An arginine on a helical face of the YlbF family regulator from Bacillota was the most distinctive residue of the site, lying between nonpolar patches and near a histidine and several glutamines. An antibody Fv directed at this face was altered stepwise, and each variant was compared with the best design so far, termed the baseline. All structures and binding outcomes were computed predictions, with no affinity measurements behind them.

Target: MFFEFKEGSFLALIEKAKELGREIKNSSEYQDLKKKEQGLSDDPEAKEILEQVQQVQQQLESAQNMGMQPDQEQINQFNELRQQMHQNDTVSAFAQAQQDLNELMKQVNQAITDGIEEASEDTE

Starting Fv: VH: EVKLEESGGGLVQPGGSMKLSCVASGFDLSKFLMNWVRQSPEKGLDWVAEILSKKYGGVTHYAESVKGRFTISRDDSKNSVYLQMNNLRPEDTGIYYCTPEDFFMQYWGQGTLVTVSA VL: DVVMTQTPLSLPVSLGDQASISCRSSQSLSNGIGINDLHWFLQKPGQSPKLLIYKTSNRASGVPERFSGSGSGTDFTLKISRVEAEDLGVYFCSQSSLLTITFGGGTKLEIK

Structure prediction before any mutation:
Amino acid sequence: MFFEFKEGSFLALIEKAKELGREIKNSSEYQDLKKKEQGLSDDPEAKEILEQVQQVQQQLESAQNMGMQPDQEQINQFNELRQQMHQNDTVSAFAQAQQDLNELMKQVNQAITDGIEEASEDTE
Amino acid sequence: EVKLEESGGGLVQPGGSMKLSCVASGFDLSKFLMNWVRQSPEKGLDWVAEILSKKYGGVTHYAESVKGRFTISRDDSKNSVYLQMNNLRPEDTGIYYCTPEDFFMQYWGQGTLVTVSA
Amino acid sequence: DVVMTQTPLSLPVSLGDQASISCRSSQSLSNGIGINDLHWFLQKPGQSPKLLIYKTSNRASGVPERFSGSGSGTDFTLKISRVEAEDLGVYFCSQSSLLTITFGGGTKLEIK
């Protein structure tokens, strides 16, 4: 495939970016994440755990903005949620799938950087 | 006042065994996920093991470097956590701390020193 | 699996200087469920680690306002606006996830 490089070839760059997006969608990491998202939809307990985590995080942020430290009761609530997350296979599987996709995206970003910095060489 | 007191460390030869204890006071350990963390000059702070509360099945997890050799356990009636260490290696040398998973990891004892040397 | 990299390993300062310590994770600490926590600890000579900053930017009880934390994703920073003698020691970052807890290698804050 001959790829013509021109200054300001914006449309060709955008089309290559779309091709990369389609390959990411086909990756096992992306497909696994979509599967685990469906698992969350099918598990009301997992959804409730995640909602409570968001509430606790908001409470902690609000407490800090007011110069307050969490009390023992809030600490106990967080500890309970942390253990519920550790024990719930649906939440754990989703968290792992998200980490795997994030790792793939880090590798993709590094490859883009490598391509920008790659010297011209007579290698194929 | 919350206190965590680690004990049971000492000098041991490679291949030996040792059991560490952690006793909590001012704090109900039975409701918490508990950790062992170690510190060495060469590797810094290094997570070792965790155990969930009995309510969540007492499930245990281990760092890969200690899996199969170390066993974490708890005795809630004594407000205590233990670490049985078998087949000890020189790289296991360090100060061992127990800590609750309490959102912040804010409670650390003074630790107990384990030295594995011939 | 998550590697925490701290820079610099040693940070010589004069009293009253501003200090900045970096912690970088090998994976993003933002995974969509919000439980990956980043903390900062100070260990003074002969003492156990003590919590300084929890969950990226929250000061622990009794920690002076000259300490601040920031960051997201893979890049996190601890700043000390005016270093005092009591601030000297080794600073560690840590992260926890559902699977592992890992620590940075430490940054020694010391007098020039």

Numbering ran sequentially along each chain. Binder residues are marked VH or VL, and unmarked residues belong to the target.

In the starting model, that arginine, Arg82, formed a salt bridge with VH Glu101. CDR-H1 and CDR-H2 covered Asn79, Glu80, Gln83 and His86, while CDR-H3 reached Leu60, Pro70 and Phe78. CDR-L1 and CDR-L3 lay against a nonpolar surface that included Leu50, Val53, Met85 and Phe94.

Step 1 combined VH E50T with VL I35L and L99D and left predicted binding about unchanged. In CDR-H2, the shorter threonine lost the glutamate's hydrogen bond to His86, although VL Leu98 now packed against that histidine. VL Leu35 in CDR-L1 kept Met85, exchanged Val53 for Ala95 and lost a backbone hydrogen bond to Arg82. VL position 99 remained peripheral. Gains and losses may have offset each other, and the baseline was retained.

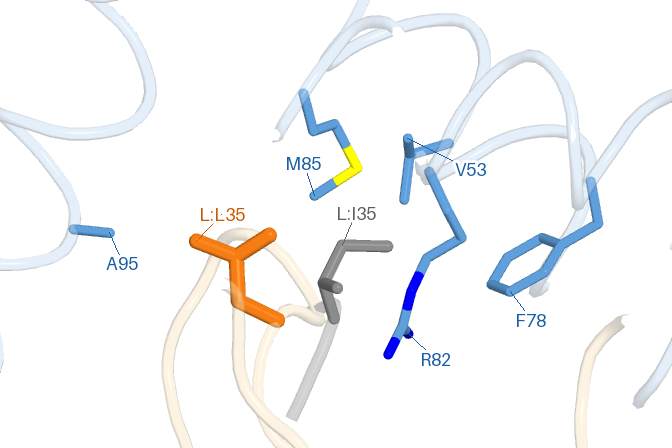
VL I35L near Val53, Arg82, Met85 and Ala95, with the old side chain gray, the new one orange and the target's residues blue. Dashes in these pictures mark polar contacts in a single prediction; the discussion ignores those that don't recur across predictions.

In step 2, VH F103M with VL G34P and L98S was predicted to be tolerated, without displacing the baseline. The flexible methionine preserved CDR-H3 packing on Leu60 and Phe78 and added Pro70 and Ile75, suggesting that this patch accepted a nonaromatic hydrophobic group. VL Pro34 met Val53 and Gln57, and the VL Ser96 backbone bonded to Arg82, but VL Ser98 gave up the leucine's packing on Met85 and Val91.

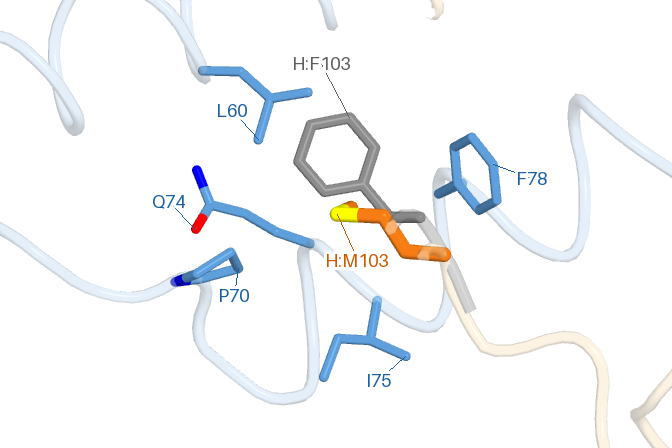
VH F103M with Leu60, Pro70, Ile75 and Phe78.

Step 3 introduced VH F103K and F104R, and the variant ranked far worse. The CDR-H3 phenylalanines had rested on Leu60, Phe78 and Pro70, whereas the variant could not be placed reliably on the target. Positive charges probably suited this nonpolar patch poorly, since burying them would strip away water with little compensation. The pair was discarded.

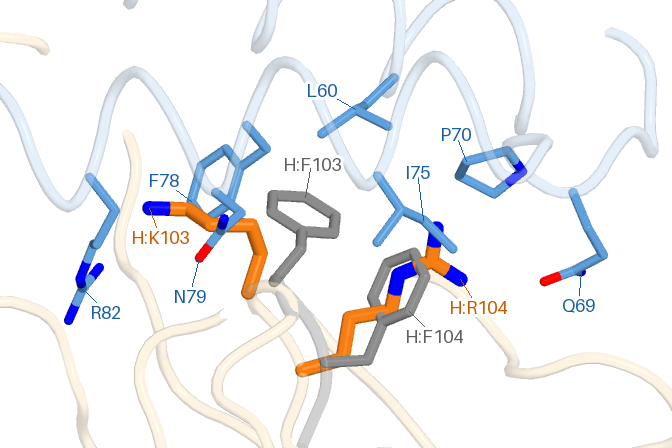
VH F103K and F104R, with the variant overlaid on the earlier design's pose, near Leu60, Pro70, Phe78 and Arg82.

VH D102N and VL N36P, in step 4, made no appreciable difference to predicted binding. VH position 102 only grazed Ile75 as aspartate, and Ile75 and Phe78 as asparagine. VL Asn36 had scarcely reached Gln99, and the proline had no consistent partner. Neither position had much contact to lose, and the baseline stayed in place.

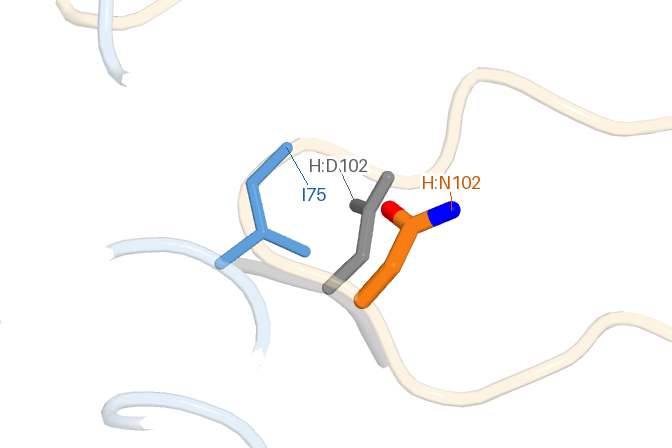
VH D102N beside Ile75.

Step 5 paired VH S53Y with VL L99M and was predicted to be severely damaging. VH Ser53 in CDR-H2 had hydrogen-bonded to Gln83 through both side chain and backbone, while VL Leu99 had only brushed Gln96 and Gln99. No dependable binding geometry emerged, and neither substitution was kept. Crowding of Gln83 by the much larger tyrosine was a plausible cause, although it was not tested alone.

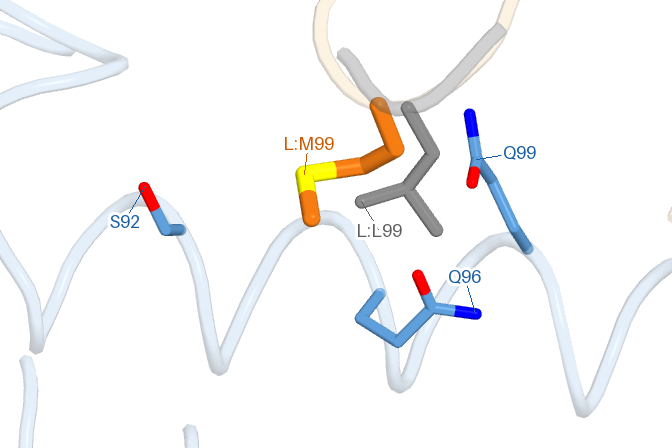
VL L99M with Ser92, Gln96 and Gln99.

With VL N31E and S97N in step 6, predicted binding was improved. In CDR-L3, VL Ser97 had made only glancing contacts, but the asparagine formed a backbone hydrogen bond to Arg82. VL position 31 stayed marginal, near Gln98 instead of Phe94. Elsewhere, VL Gln27, Leu98 and Leu99 gained packing on Asn102, His86 and Gln96, respectively. The benefit may therefore have come from closer seating of the VL loops. Both substitutions entered the baseline.

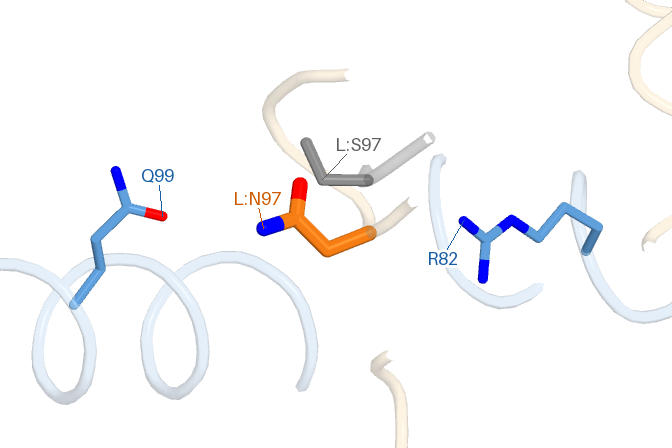
VL S97N with Arg82 and Gln99.

Step 7 comprised VH Y56H with VL I33Y and S96Q and was predicted to weaken binding. The histidine preserved the tyrosine's hydrogen bond to Glu80 and its packing on Glu80, Gln83, Gln84 and Gln87. VL Tyr33 kept Leu50 and Phe94 and also reached Leu40. The clearest local loss was in CDR-L3, where VL Ser96 had hydrogen-bonded to Arg82 and the longer glutamine hardly met it. CDR-L2 also lost contacts with Gln64 and Gln69, while others formed at Gln57 and Gln64. A short polar residue may have fitted better beside the arginine, and the set was dropped.

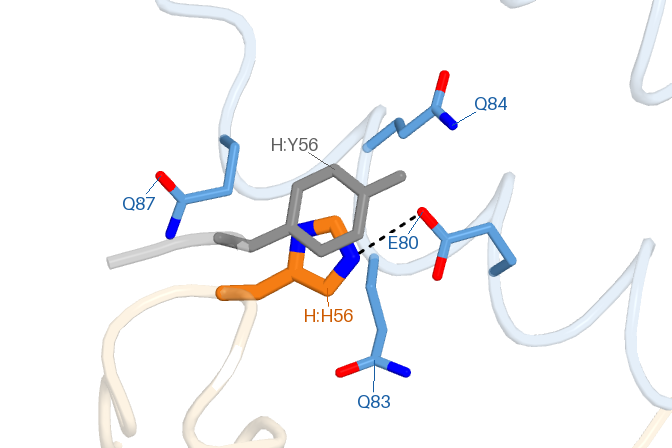
VH Y56H with Glu80, Gln83, Gln84 and Gln87.

The step 8 variant, VH L33V with F103P, ranked worse. Shortening the CDR-H1 leucine preserved packing on Gln83 but removed it from His86. VH Phe103 had contacted Phe78 and Arg82 in this baseline, and the proline reached only Phe78. Reduced coverage at either position, or a more constrained CDR-H3 backbone, could have explained the decline. Neither substitution was adopted.

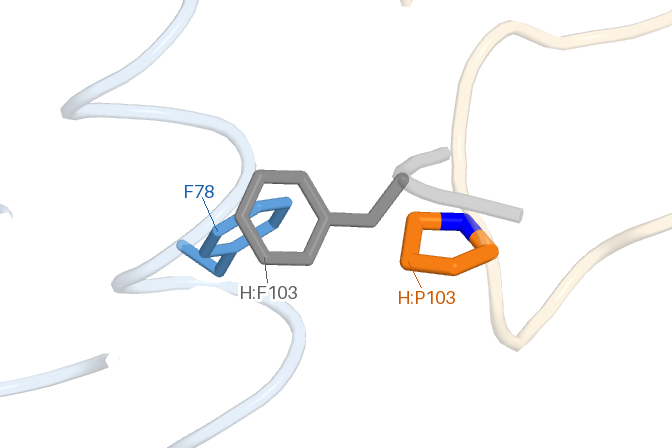
VH F103P beside Phe78, with the old binder overlaid on the new pose.

For VL G32T and R59S in step 9, predicted binding was essentially unchanged, as was the baseline. The CDR-L1 threonine made only a faint contact with Gln98, where glycine had no regular partner. In CDR-L2, the hydrogen bond from VL position 59 to Gln69 used the binder's backbone and survived the loss of the arginine side chain.

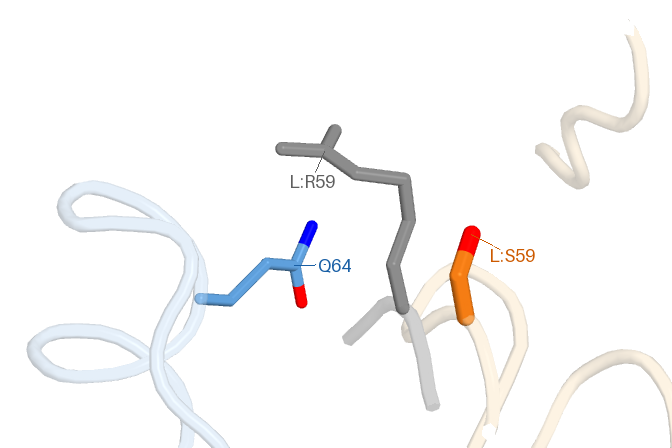
VL R59S with Gln64.

Step 10 brought together VH E101S with VL I33E and A60H, which were predicted to be tolerated. The serine still lay against Arg82 but could not form the salt bridge. VL Glu33 lost the isoleucine's packing on Leu50 and Phe94, and VL His60 made no lasting contact. The Fv shifted, gaining packing on His86 through VH Glu50 and His61, while contact with Asn79 passed from CDR-H1 to the VH Phe103 backbone. This rearrangement may have compensated for the losses. The baseline was retained.

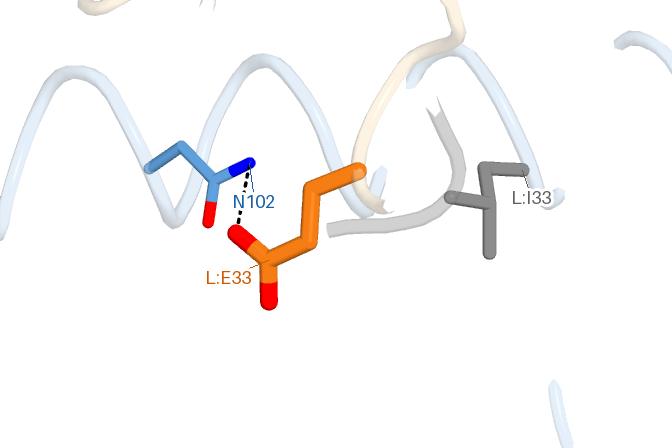
VL I33E with Asn102, with the old binder overlaid on the new pose.

VH E50L and L52Q, in step 11, were predicted to weaken binding sharply. VH Leu52 had packed on His86, which VH Glu50 only grazed in this baseline, and the variant had no credible modelled position on the target. Because threonine at VH position 50 had been tolerated in step 1, loss of the glutamate alone seemed an unlikely cause. Either the polar replacement for VH Leu52 or the new leucine may have disturbed the fit around His86. Both were discarded.

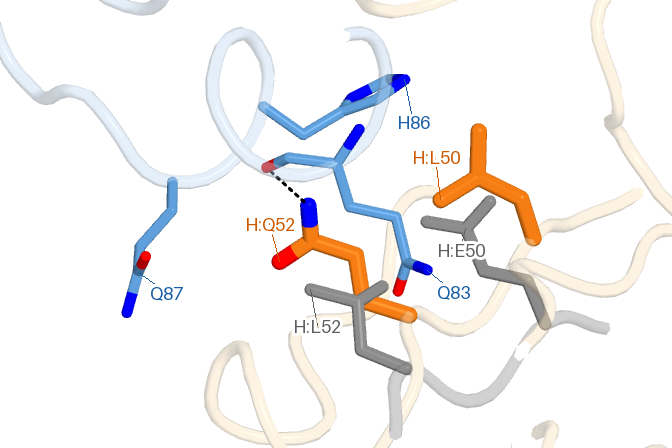
VH L52Q and E50L with Gln83, His86 and Gln87.

Step 12 introduced VH F103Y and F104V, and predicted binding was greatly improved. Where VH Phe103 had contacted Phe78 and Arg82, the tyrosine packed on Leu60, Gln64, Ile75 and Phe78. It hydrogen-bonded to Gln64 through its hydroxyl and to Asn79 through its backbone. The smaller valine largely withdrew from Ile75 and Phe78, perhaps making room for that ring. VH Glu101 and Asp102 gained hydrogen bonds to His86 and Asn79, respectively, while CDR-H1 released Asn79 and CDR-L2 released Gln69. Tyrosine appeared well matched to a nonpolar patch with a polar rim, but the substitutions were not separated. Both joined the baseline.

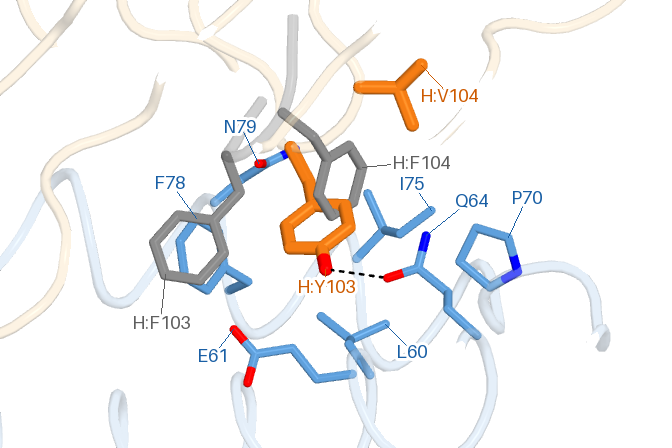
VH F103Y and F104V with Leu60, Gln64, Ile75, Phe78 and Asn79.

In step 13, VL I33V, I35L and T56V were predicted to be advantageous. VL Val33 kept Leu50 and Phe94 and added Ala95. VL Leu35 extended its packing from Met85 to Val53, Gln57, Phe78 and Arg82, and its backbone hydrogen bond moved from Arg82 to Gln57. VL position 56 remained out of contact. VL Lys55 and the VL Leu98 backbone gained bonds to Gln57 and His86, respectively, while VL Gln27 lost its bond to the Gln99 backbone. Since I35L had also appeared in the neutral step 1, any benefit from it probably depended on the surrounding residues. All three were carried forward.

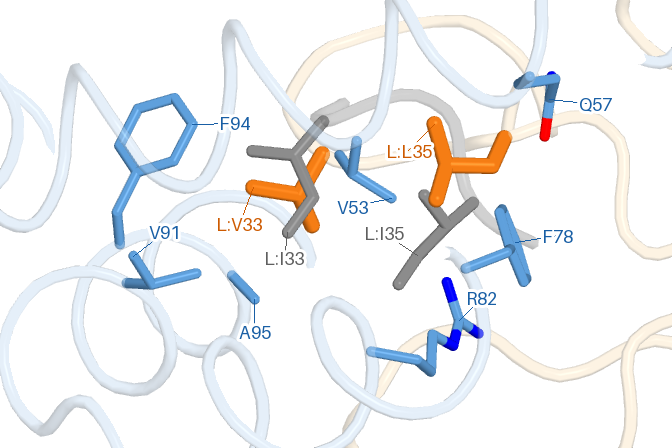
VL I35L and I33V with Val53, Gln57, Phe78, Arg82, Phe94 and Ala95.

Step 14 made VL L35Y and D37Q, and predicted binding was reduced. The tyrosine lay against Gln57 and hydrogen-bonded to Glu61, abandoning Val53, Phe78, Arg82 and Met85, possibly because its ring was too large for the leucine's niche. The neutral glutamine exchanged the aspartate's salt bridge with Arg82 for a hydrogen bond to Gln57. VL Leu99 also lost Ala95. A new salt bridge between VL Lys55 and Glu61 apparently did not compensate, and the baseline stood.

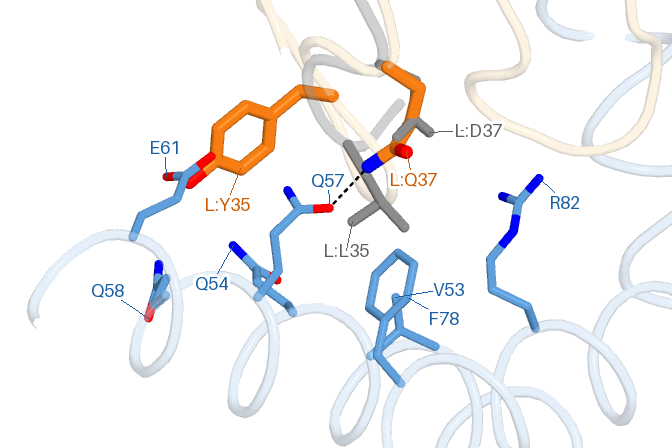
VL L35Y and D37Q with Val53, Gln57, Glu61, Phe78 and Arg82.

The best design was that of step 13, carrying VH F103Y and F104V and VL N31E, I33V, I35L, T56V and S97N. It ranked far better than the starting Fv, and its interface was modelled with confidence.

Final Fv: VH: EVKLEESGGGLVQPGGSMKLSCVASGFDLSKFLMNWVRQSPEKGLDWVAEILSKKYGGVTHYAESVKGRFTISRDDSKNSVYLQMNNLRPEDTGIYYCTPEDYVMQYWGQGTLVTVSA VL: DVVMTQTPLSLPVSLGDQASISCRSSQSLSEGVGLNDLHWFLQKPGQSPKLLIYKVSNRASGVPERFSGSGSGTDFTLKISRVEAEDLGVYFCSQSNLLTITFGGGTKLEIK

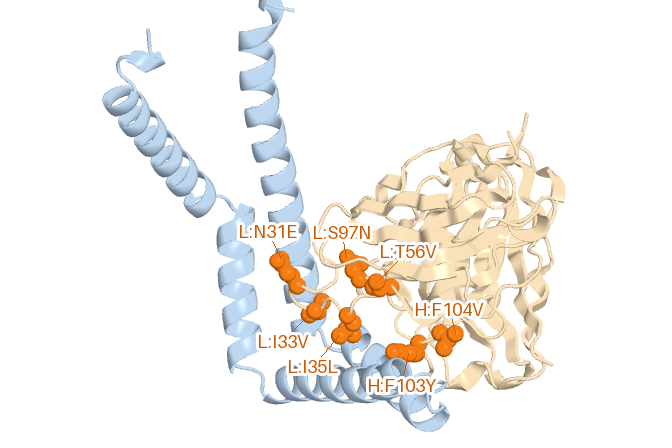
The whole final complex, with the target pale blue, the binder pale orange and side chains that differ from the start as orange spheres.

Overall, the predictions favored acidic and small polar residues around Arg82, supplied by VH Glu101, VL Asp37 and VL Ser96, although the VH salt bridge was dispensable in a shifted pose. They favored tyrosine at VH position 103, beside a small residue at 104, to cover Leu60, Ile75 and Phe78 and bond to Gln64. Aliphatic side chains suited VL positions 33, 35 and 98, against the surface from Leu50 and Val53 to Met85 and Phe94. Leucines at VH positions 33 and 52 covered His86, with serine at 53 bonding to Gln83 and an aromatic ring at 56 lying along Glu80 to Gln87.

The predictions disfavored variants with positive charges at VH positions 103 and 104, proline at 103, or leucine and glutamine at 50 and 52. They also disfavored those with larger residues at VH position 53 or VL positions 35 and 96, or without the charge at VL position 37. Because every step combined substitutions, these preferences for individual positions remained inferences.